# Changing a nanobody against PHLDB1

The target is human Pleckstrin homology-like domain family B member 1 (PHLDB1).

Target sequence: SKVCRGYLVKMGGKIKSWKKRWFVFDRLKRTLSYYVDKHETKLKGVIYFQAIEEVYYDHLRSAAKKRFFRFTMVTESPNPALTFCVKTHDRLYYMVAPSAEAMRIWMDVIVTGAE

Starting nanobody, numbered sequentially along the chain: EVQLVESGGGLVQPGGSLRLSCAASGFTFDDYYMSWVRQAPGKGLEWIGRIYSGGSTSYNPSLKSLVTISRDNSKNTLYLQMNSLRAEDTATYYCARELVFKRTDSSGKTTYYMDVWGQGTTVTVSS

Predicted structure:
Amino acid sequence: SKVCRGYLVKMGGKIKSWKKRWFVFDRLKRTLSYYVDKHETKLKGVIYFQAIEEVYYDHLRSAAKKRFFRFTMVTESPNPALTFCVKTHDRLYYMVAPSAEAMRIWMDVIVTGAE
Amino acid sequence: EVQLVESGGGLVQPGGSLRLSCAASGFTFDDYYMSWVRQAPGKGLEWIGRIYSGGSTSYNPSLKSLVTISRDNSKNTLYLQMNSLRAEDTATYYCARELVFKRTDSSGKTTYYMDVWGQGTTVTVSS
């Protein structure tokens, strides 16, 4: 699809807490933007497709590592099974989808956009 | 143990059709991208296509008119439908599990990492 919109919960950049953001994927603009809410009046950030280095399911990556030491106390996802990650060259984004189906749809659009 | 097992290969006449299956076990099939790859006798590996975890597909442009990749997540099964087969389609066909997107070269070209492969099923197209 050319555009995908919806709420995802993400870990904040400056203040490390889980925040609900309205995400807008735009294949033509080649951006993944996020706003305070669905009214799209206050932009909080932009992820350019060319900056994306990795996209993966958190539970698949975390199962292979000792994640207790890295994320259990500070960045632990409220729902690891519904969390996917987007890594850019300077930041790792953690995003929690409202369902497994939504998570897979978001992964598909982001990955095919970044290709 | 993580396993992929292909089936459905055999002898088929030119112009014929064949559907290959790949049974997956030992992992959460729904969360992985899956690919089909083939190797003709004496040749290198040729990527056929990929199906993403949400159901989108991407194909080798030279093969896209011949093939359709699908998955049935309730049965942990990947499929390759092949039509209008020719002698040059004679090959061993493999399914492979891919890790999700990773950009791995300096040109910005995307490469995927296939970490588990099946044993292959052989298709022979001959009159």

All structures and binding outcomes here are computed predictions, with no experiments behind them.

1. Q: If the nanobody's Ser56Arg/Val100Tyr variant were made, would it lose grip on the target?
A: No, its predicted grip stays as poor as that of the parent, the starting design. The changes sit in the binding loops CDR2 and CDR3, respectively. Neither design can be placed reliably on the target, so there are no contacts to compare, and the parent stays.

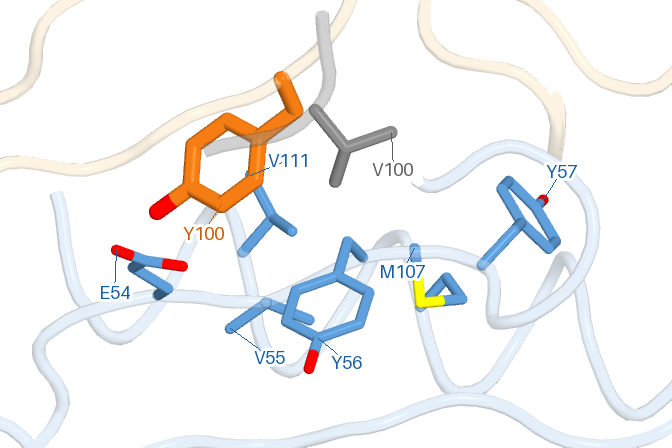
Val100Tyr near target Val55, Tyr56 and Tyr57, with the old side chain gray, the new one orange and target residues blue. Dashes in these pictures mark polar contacts in a single prediction; the description keeps to bonds found in a majority of the models.

2. Q: Should Glu98Gly/Val100Tyr be avoided?
A: Not necessarily, but predicted binding is just as poor. Removing a CDR3 charge while adding the tyrosine still gives no dependable binding mode, and neither change is kept.

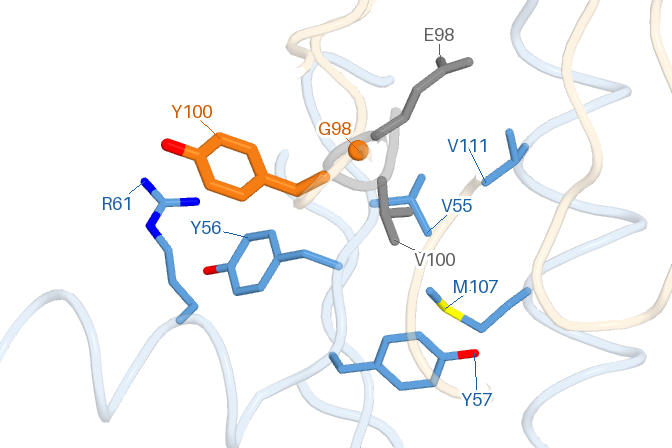
Glu98Gly/Val100Tyr with target Tyr56, Tyr57 and Arg61.

3. Q: What does Leu99Ile/Val100Tyr do to the interaction with the target?
A: Nothing notable; the modelled interaction remains poor. Isoleucine moves the side chain's branch closer to the CDR3 backbone, but the candidate finds no clear position and is set aside.

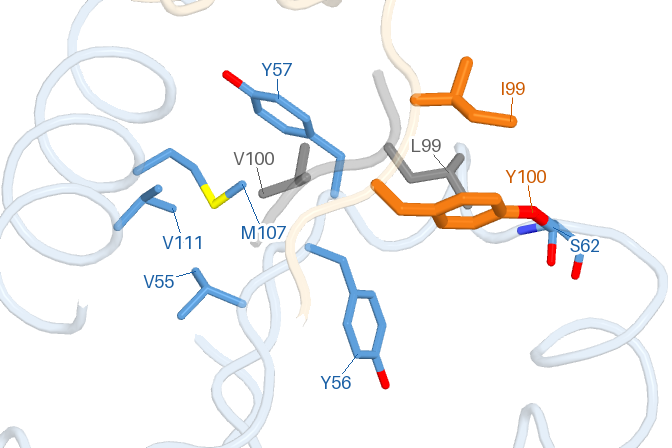
Leu99Ile/Val100Tyr with target Tyr56, Tyr57 and Ser62.

4. Q: Would the Val100Tyr/Phe101Leu variant lose grip?
A: No, its computed grip is equally weak. In effect, an aromatic ring moves one place along CDR3. The placement remains uncertain, and the starting design is still the parent.

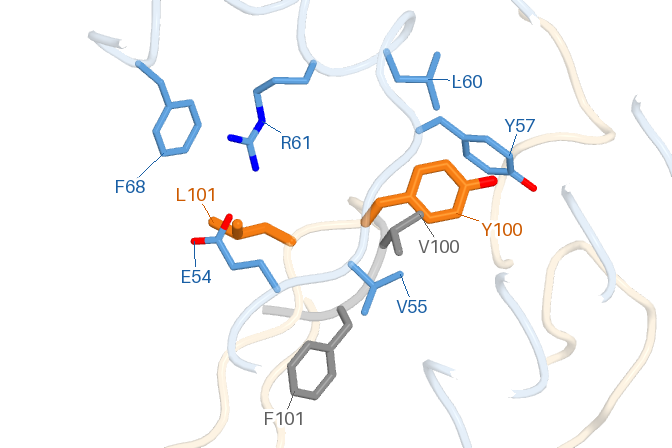
Val100Tyr/Phe101Leu, with the old binder laid onto the new pose, near target Glu54, Tyr57 and Leu60.

5. Q: Should Val100Trp be avoided?
A: No, it boosts predicted binding, and this candidate becomes the parent. The nanobody now takes a definite position, with its CDR1 residues Asp30, Asp31 and Tyr33 against target Arg104, Tyr57 and Val111, respectively. Trp100 itself makes no consistent contact with the target, so its contacts do not explain the gain.

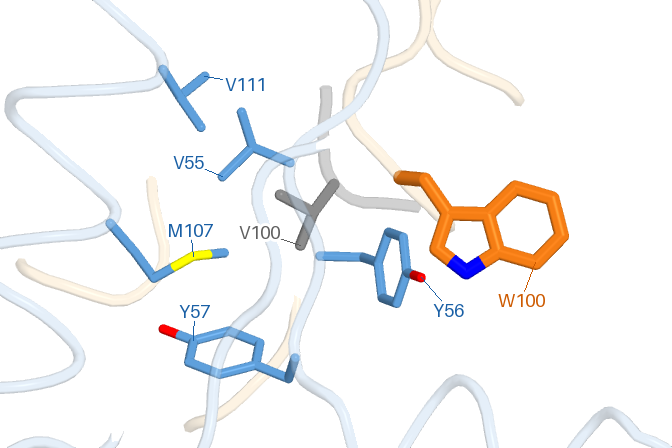
Val100Trp with target Val55, Tyr56, Tyr57 and Met107.

6. Q: What does Trp100Tyr/Phe101Trp do to the interaction?
A: It loosens the predicted interaction, so the parent stays. In the parent, Trp100 has no steady partner and Phe101 only grazes target Glu53 and Glu54. The candidate loses its reliable placement. A bulkier ring at 101 may fit poorly beside that target strand, but either change could be responsible.

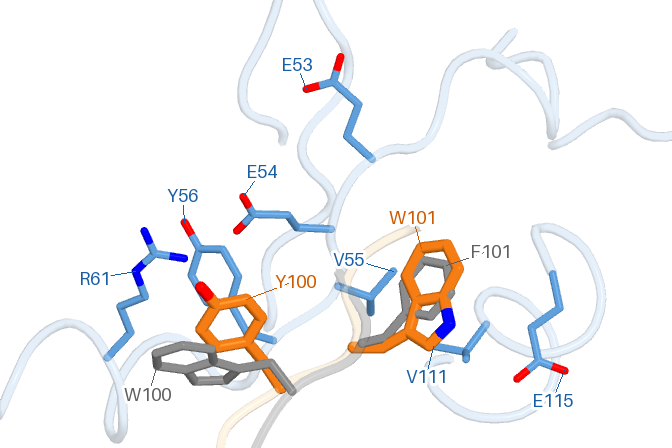
Trp100Tyr/Phe101Trp with target Glu53, Glu54, Val55 and Tyr56.

7. Q: If the Leu99Tyr/Trp100Tyr variant were made, would its grip slip?
A: No, its grip is expected to stay about the same. Neither old residue holds the target steadily, whereas Tyr99 brushes target Leu60 and Ala63, and Tyr100 rests against target Tyr56. Nanobody Tyr112 also meets target Val111. The added contacts bring no clear advantage, and the parent is retained.

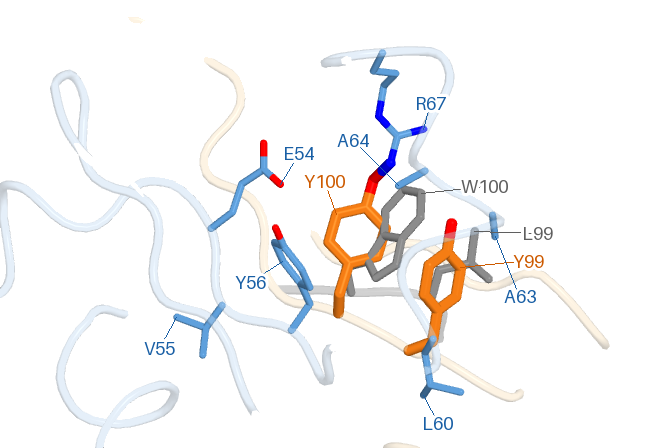
Leu99Tyr/Trp100Tyr with target Tyr56, Leu60 and Ala63.

8. Q: Should Asp30Glu/Trp100Tyr be avoided?
A: Yes, predicted binding drops sharply, and the pair is discarded. The parent's Asp30 forms a salt bridge with Arg104 on a target helix, while the candidate has no trustworthy pose. Glutamate keeps the charge, but its extra length may spoil the geometry. Losing Trp100 could matter too, as in candidate 6.

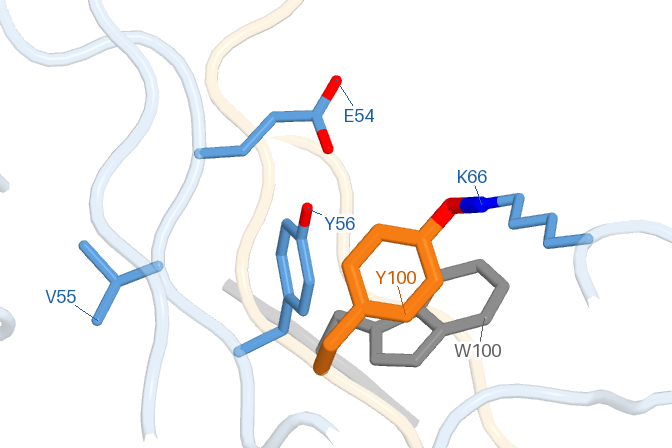
Trp100Tyr with target Glu54, Val55, Tyr56 and Lys66.

9. Q: How does Leu99Trp/Trp100Tyr affect the interaction?
A: Very little; the modelled interaction holds, and the parent stays. Unlike the residues they replace, both engage the target: Trp99 lies against its Tyr56, Leu60, Arg61 and Ala64, and Tyr100 against its Glu54 and Tyr56. Nanobody Phe101 and Arg103 gain hydrogen bonds to the target backbone. However, nanobody Tyr33 loses contact with target Val111, which may offset those gains.

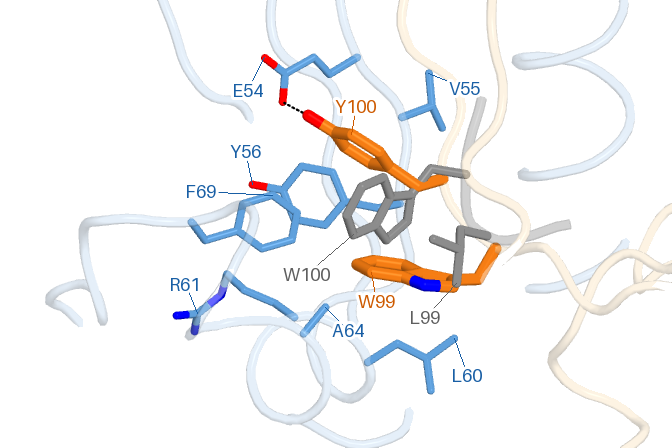
Leu99Trp/Trp100Tyr with target Tyr56, Leu60, Arg61 and Ala64.

10. Q: Would a Tyr33Trp/Trp100Thr variant lose its hold on the target?
A: No, its predicted hold tightens slightly, making it the new parent. Where Tyr33 leaned on target Val111, Trp33 spans target Val55, Tyr57, Met107 and Val111, and hydrogen-bonds to Tyr57 and Asp108. The larger ring plausibly suits this mostly hydrophobic patch between strand and helix. Thr100, replacing a tryptophan with no steady partner, sits against target Tyr56 and hydrogen-bonds to Arg61.

The pose also shifts. Nanobody Tyr32 takes over Asp31's packing against target Tyr57 and its bond to His59, while Asp31 gains a backbone hydrogen bond to that tyrosine. Nanobody Asp30 loses its salt bridge. These trades may explain why the gain is small, and neither change can be credited alone.

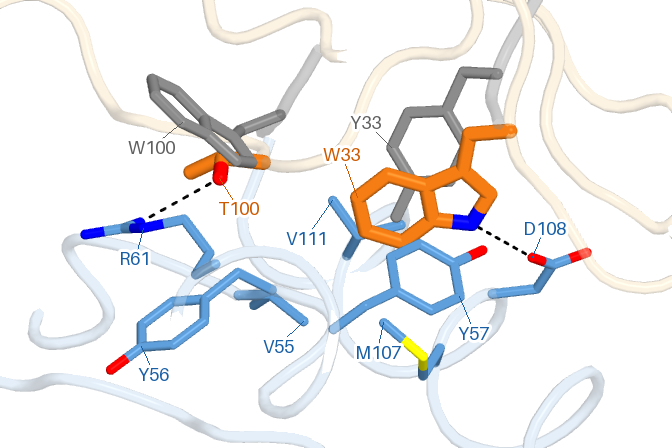
Tyr33Trp/Trp100Thr with target Tyr56, Tyr57, Arg61, Met107, Asp108 and Val111.

11. Q: Is Asp31Leu/Asp105Pro a pair to avoid?
A: Yes, computed binding falls steeply, so the parent stands. Its Asp31 forms a salt bridge with target Arg104, which leucine cannot do, and the candidate has no convincing placement. The lost charge is a likely cause. Nanobody Asp105 has no lasting target contact, though proline there could distort CDR3.

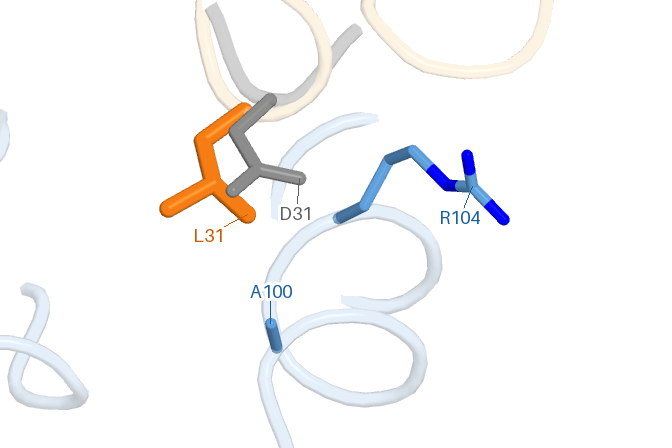
Asp31Leu with target Ala100 and Arg104.

12. Q: What does Gly54Arg/Arg103Lys do to the interaction?
A: Nothing notable is predicted, and neither change is carried forward. In CDR2, Arg54 keeps glycine's backbone hydrogen bond to target Asp108 and adds packing there and on target Ile105. Lys103, like arginine, bonds to the target backbone at Phe49, Ile52 and Glu53, but swaps Ala114 for Gln50. Either long, positive side chain seems to suit this spot. Some packing is gained elsewhere, while nanobody Thr100 loses its bond to target Arg61.

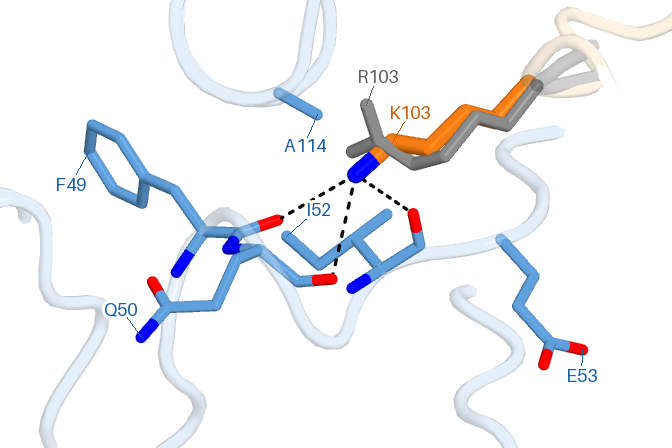
Arg103Lys with target Phe49, Gln50, Ile52, Glu53 and Ala114.

13. Q: If the Asp30Tyr/Tyr52Asp/Leu99Trp variant were made, would it lose grip?
A: Yes, its predicted grip loosens greatly, and it is dropped. In the parent, Asp30 only skims target Arg104, while Leu99 touches target Leu60 and pairs with the backbone of Tyr57. Tyr52, in CDR2, covers target Val111, Thr112 and Glu115 and hydrogen-bonds to that glutamate. Aspartate at 52 would remove the ring and bring like charges together. That makes it the main suspect, but the candidate has no reliable pose to check.

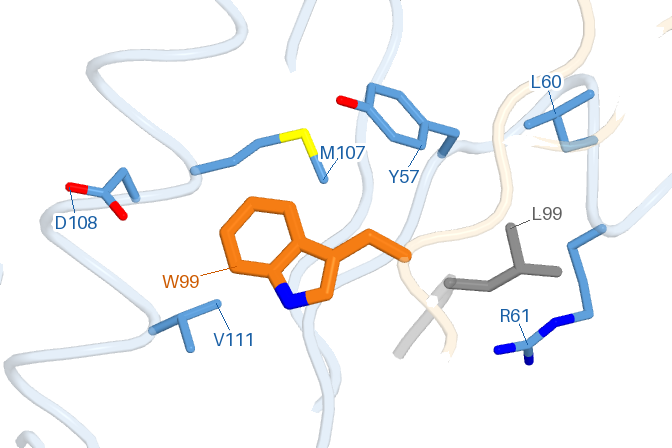
Leu99Trp with target Tyr57, Leu60 and Arg61.

14. Q: Should Ser53Thr/Leu99Ile be avoided?
A: No, it boosts predicted binding, and both changes are kept. In CDR2, Thr53 retains serine's contact with target Arg104 and backbone hydrogen bond to Asp108, and adds further hydrogen bonding to that aspartate. Ile99 preserves the backbone pairing with target Tyr57 and reaches Arg61 as well as Leu60.

Nanobody Phe101 and Tyr113 gain packing against target Glu54 and Arg61, respectively, while Tyr32 loses its bond to target His59 and Trp33 keeps only its backbone bond to target Tyr57, alongside the packing. Both new side chains branch near the backbone and may steady their loops, though their effects cannot be separated.

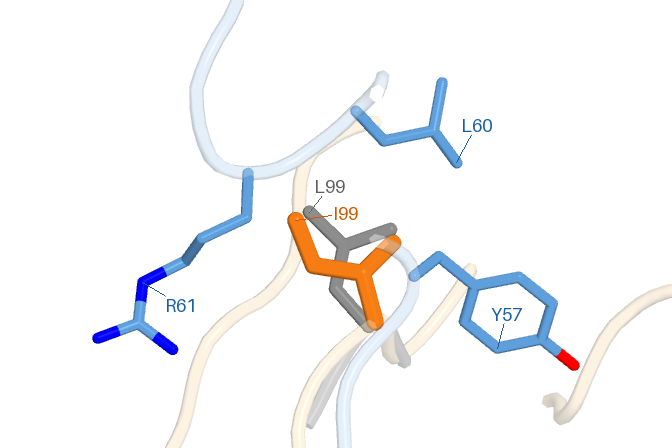
Leu99Ile with target Tyr57, Leu60 and Arg61.

Candidate 14 is the best design overall, carrying Tyr33Trp/Ser53Thr/Leu99Ile/Val100Thr. It is predicted to bind far better than the starting nanobody, although its modelled interface is still weak.

Final sequence: EVQLVESGGGLVQPGGSLRLSCAASGFTFDDYWMSWVRQAPGKGLEWIGRIYTGGSTSYNPSLKSLVTISRDNSKNTLYLQMNSLRAEDTATYYCAREITFKRTDSSGKTTYYMDVWGQGTTVTVSS

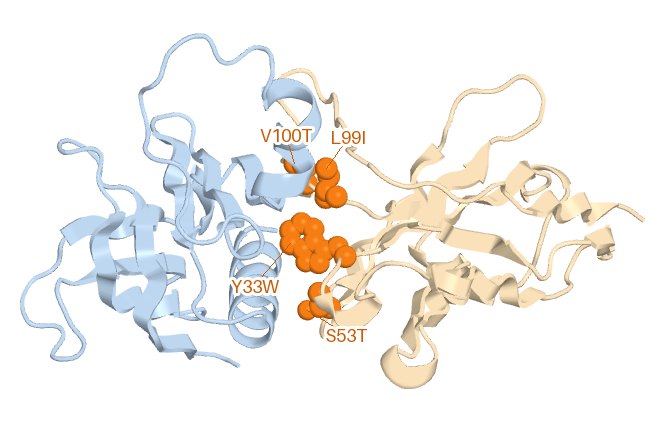
The final complex, with the target pale blue, the nanobody pale orange and side chains that differ from the start as orange spheres.

What does this target want from a binder? The predictions favor a CDR3 that runs along the target's strand, with nanobody Ile99, Phe101 and Arg103 pairing backbone to backbone with target Tyr57, Val55 and Glu53. The favored loop has a branched hydrophobic residue at 99, a small hydrogen-bonding one at 100, phenylalanine at 101, lysine at 102 opposite target Glu54, and a long positive side chain at 103.

Along the neighboring target helix, they favor an acid at nanobody position 31 for target Arg104, a large aromatic at 33 for the patch around Met107 and Val111, and a small hydroxyl-bearing residue at 53 for Asp108. Nanobody Arg50, Tyr52 and Ser58 supply a positive charge and hydrogen bonds for target Glu115.

The predictions disfavor combinations that remove the nanobody's charge at 31, put an acid at 52, or pair Tyr100 with Glu30 or Trp101, though none of those changes is tested alone. Aromatic rings at both 99 and 100 add contacts without improving predicted binding.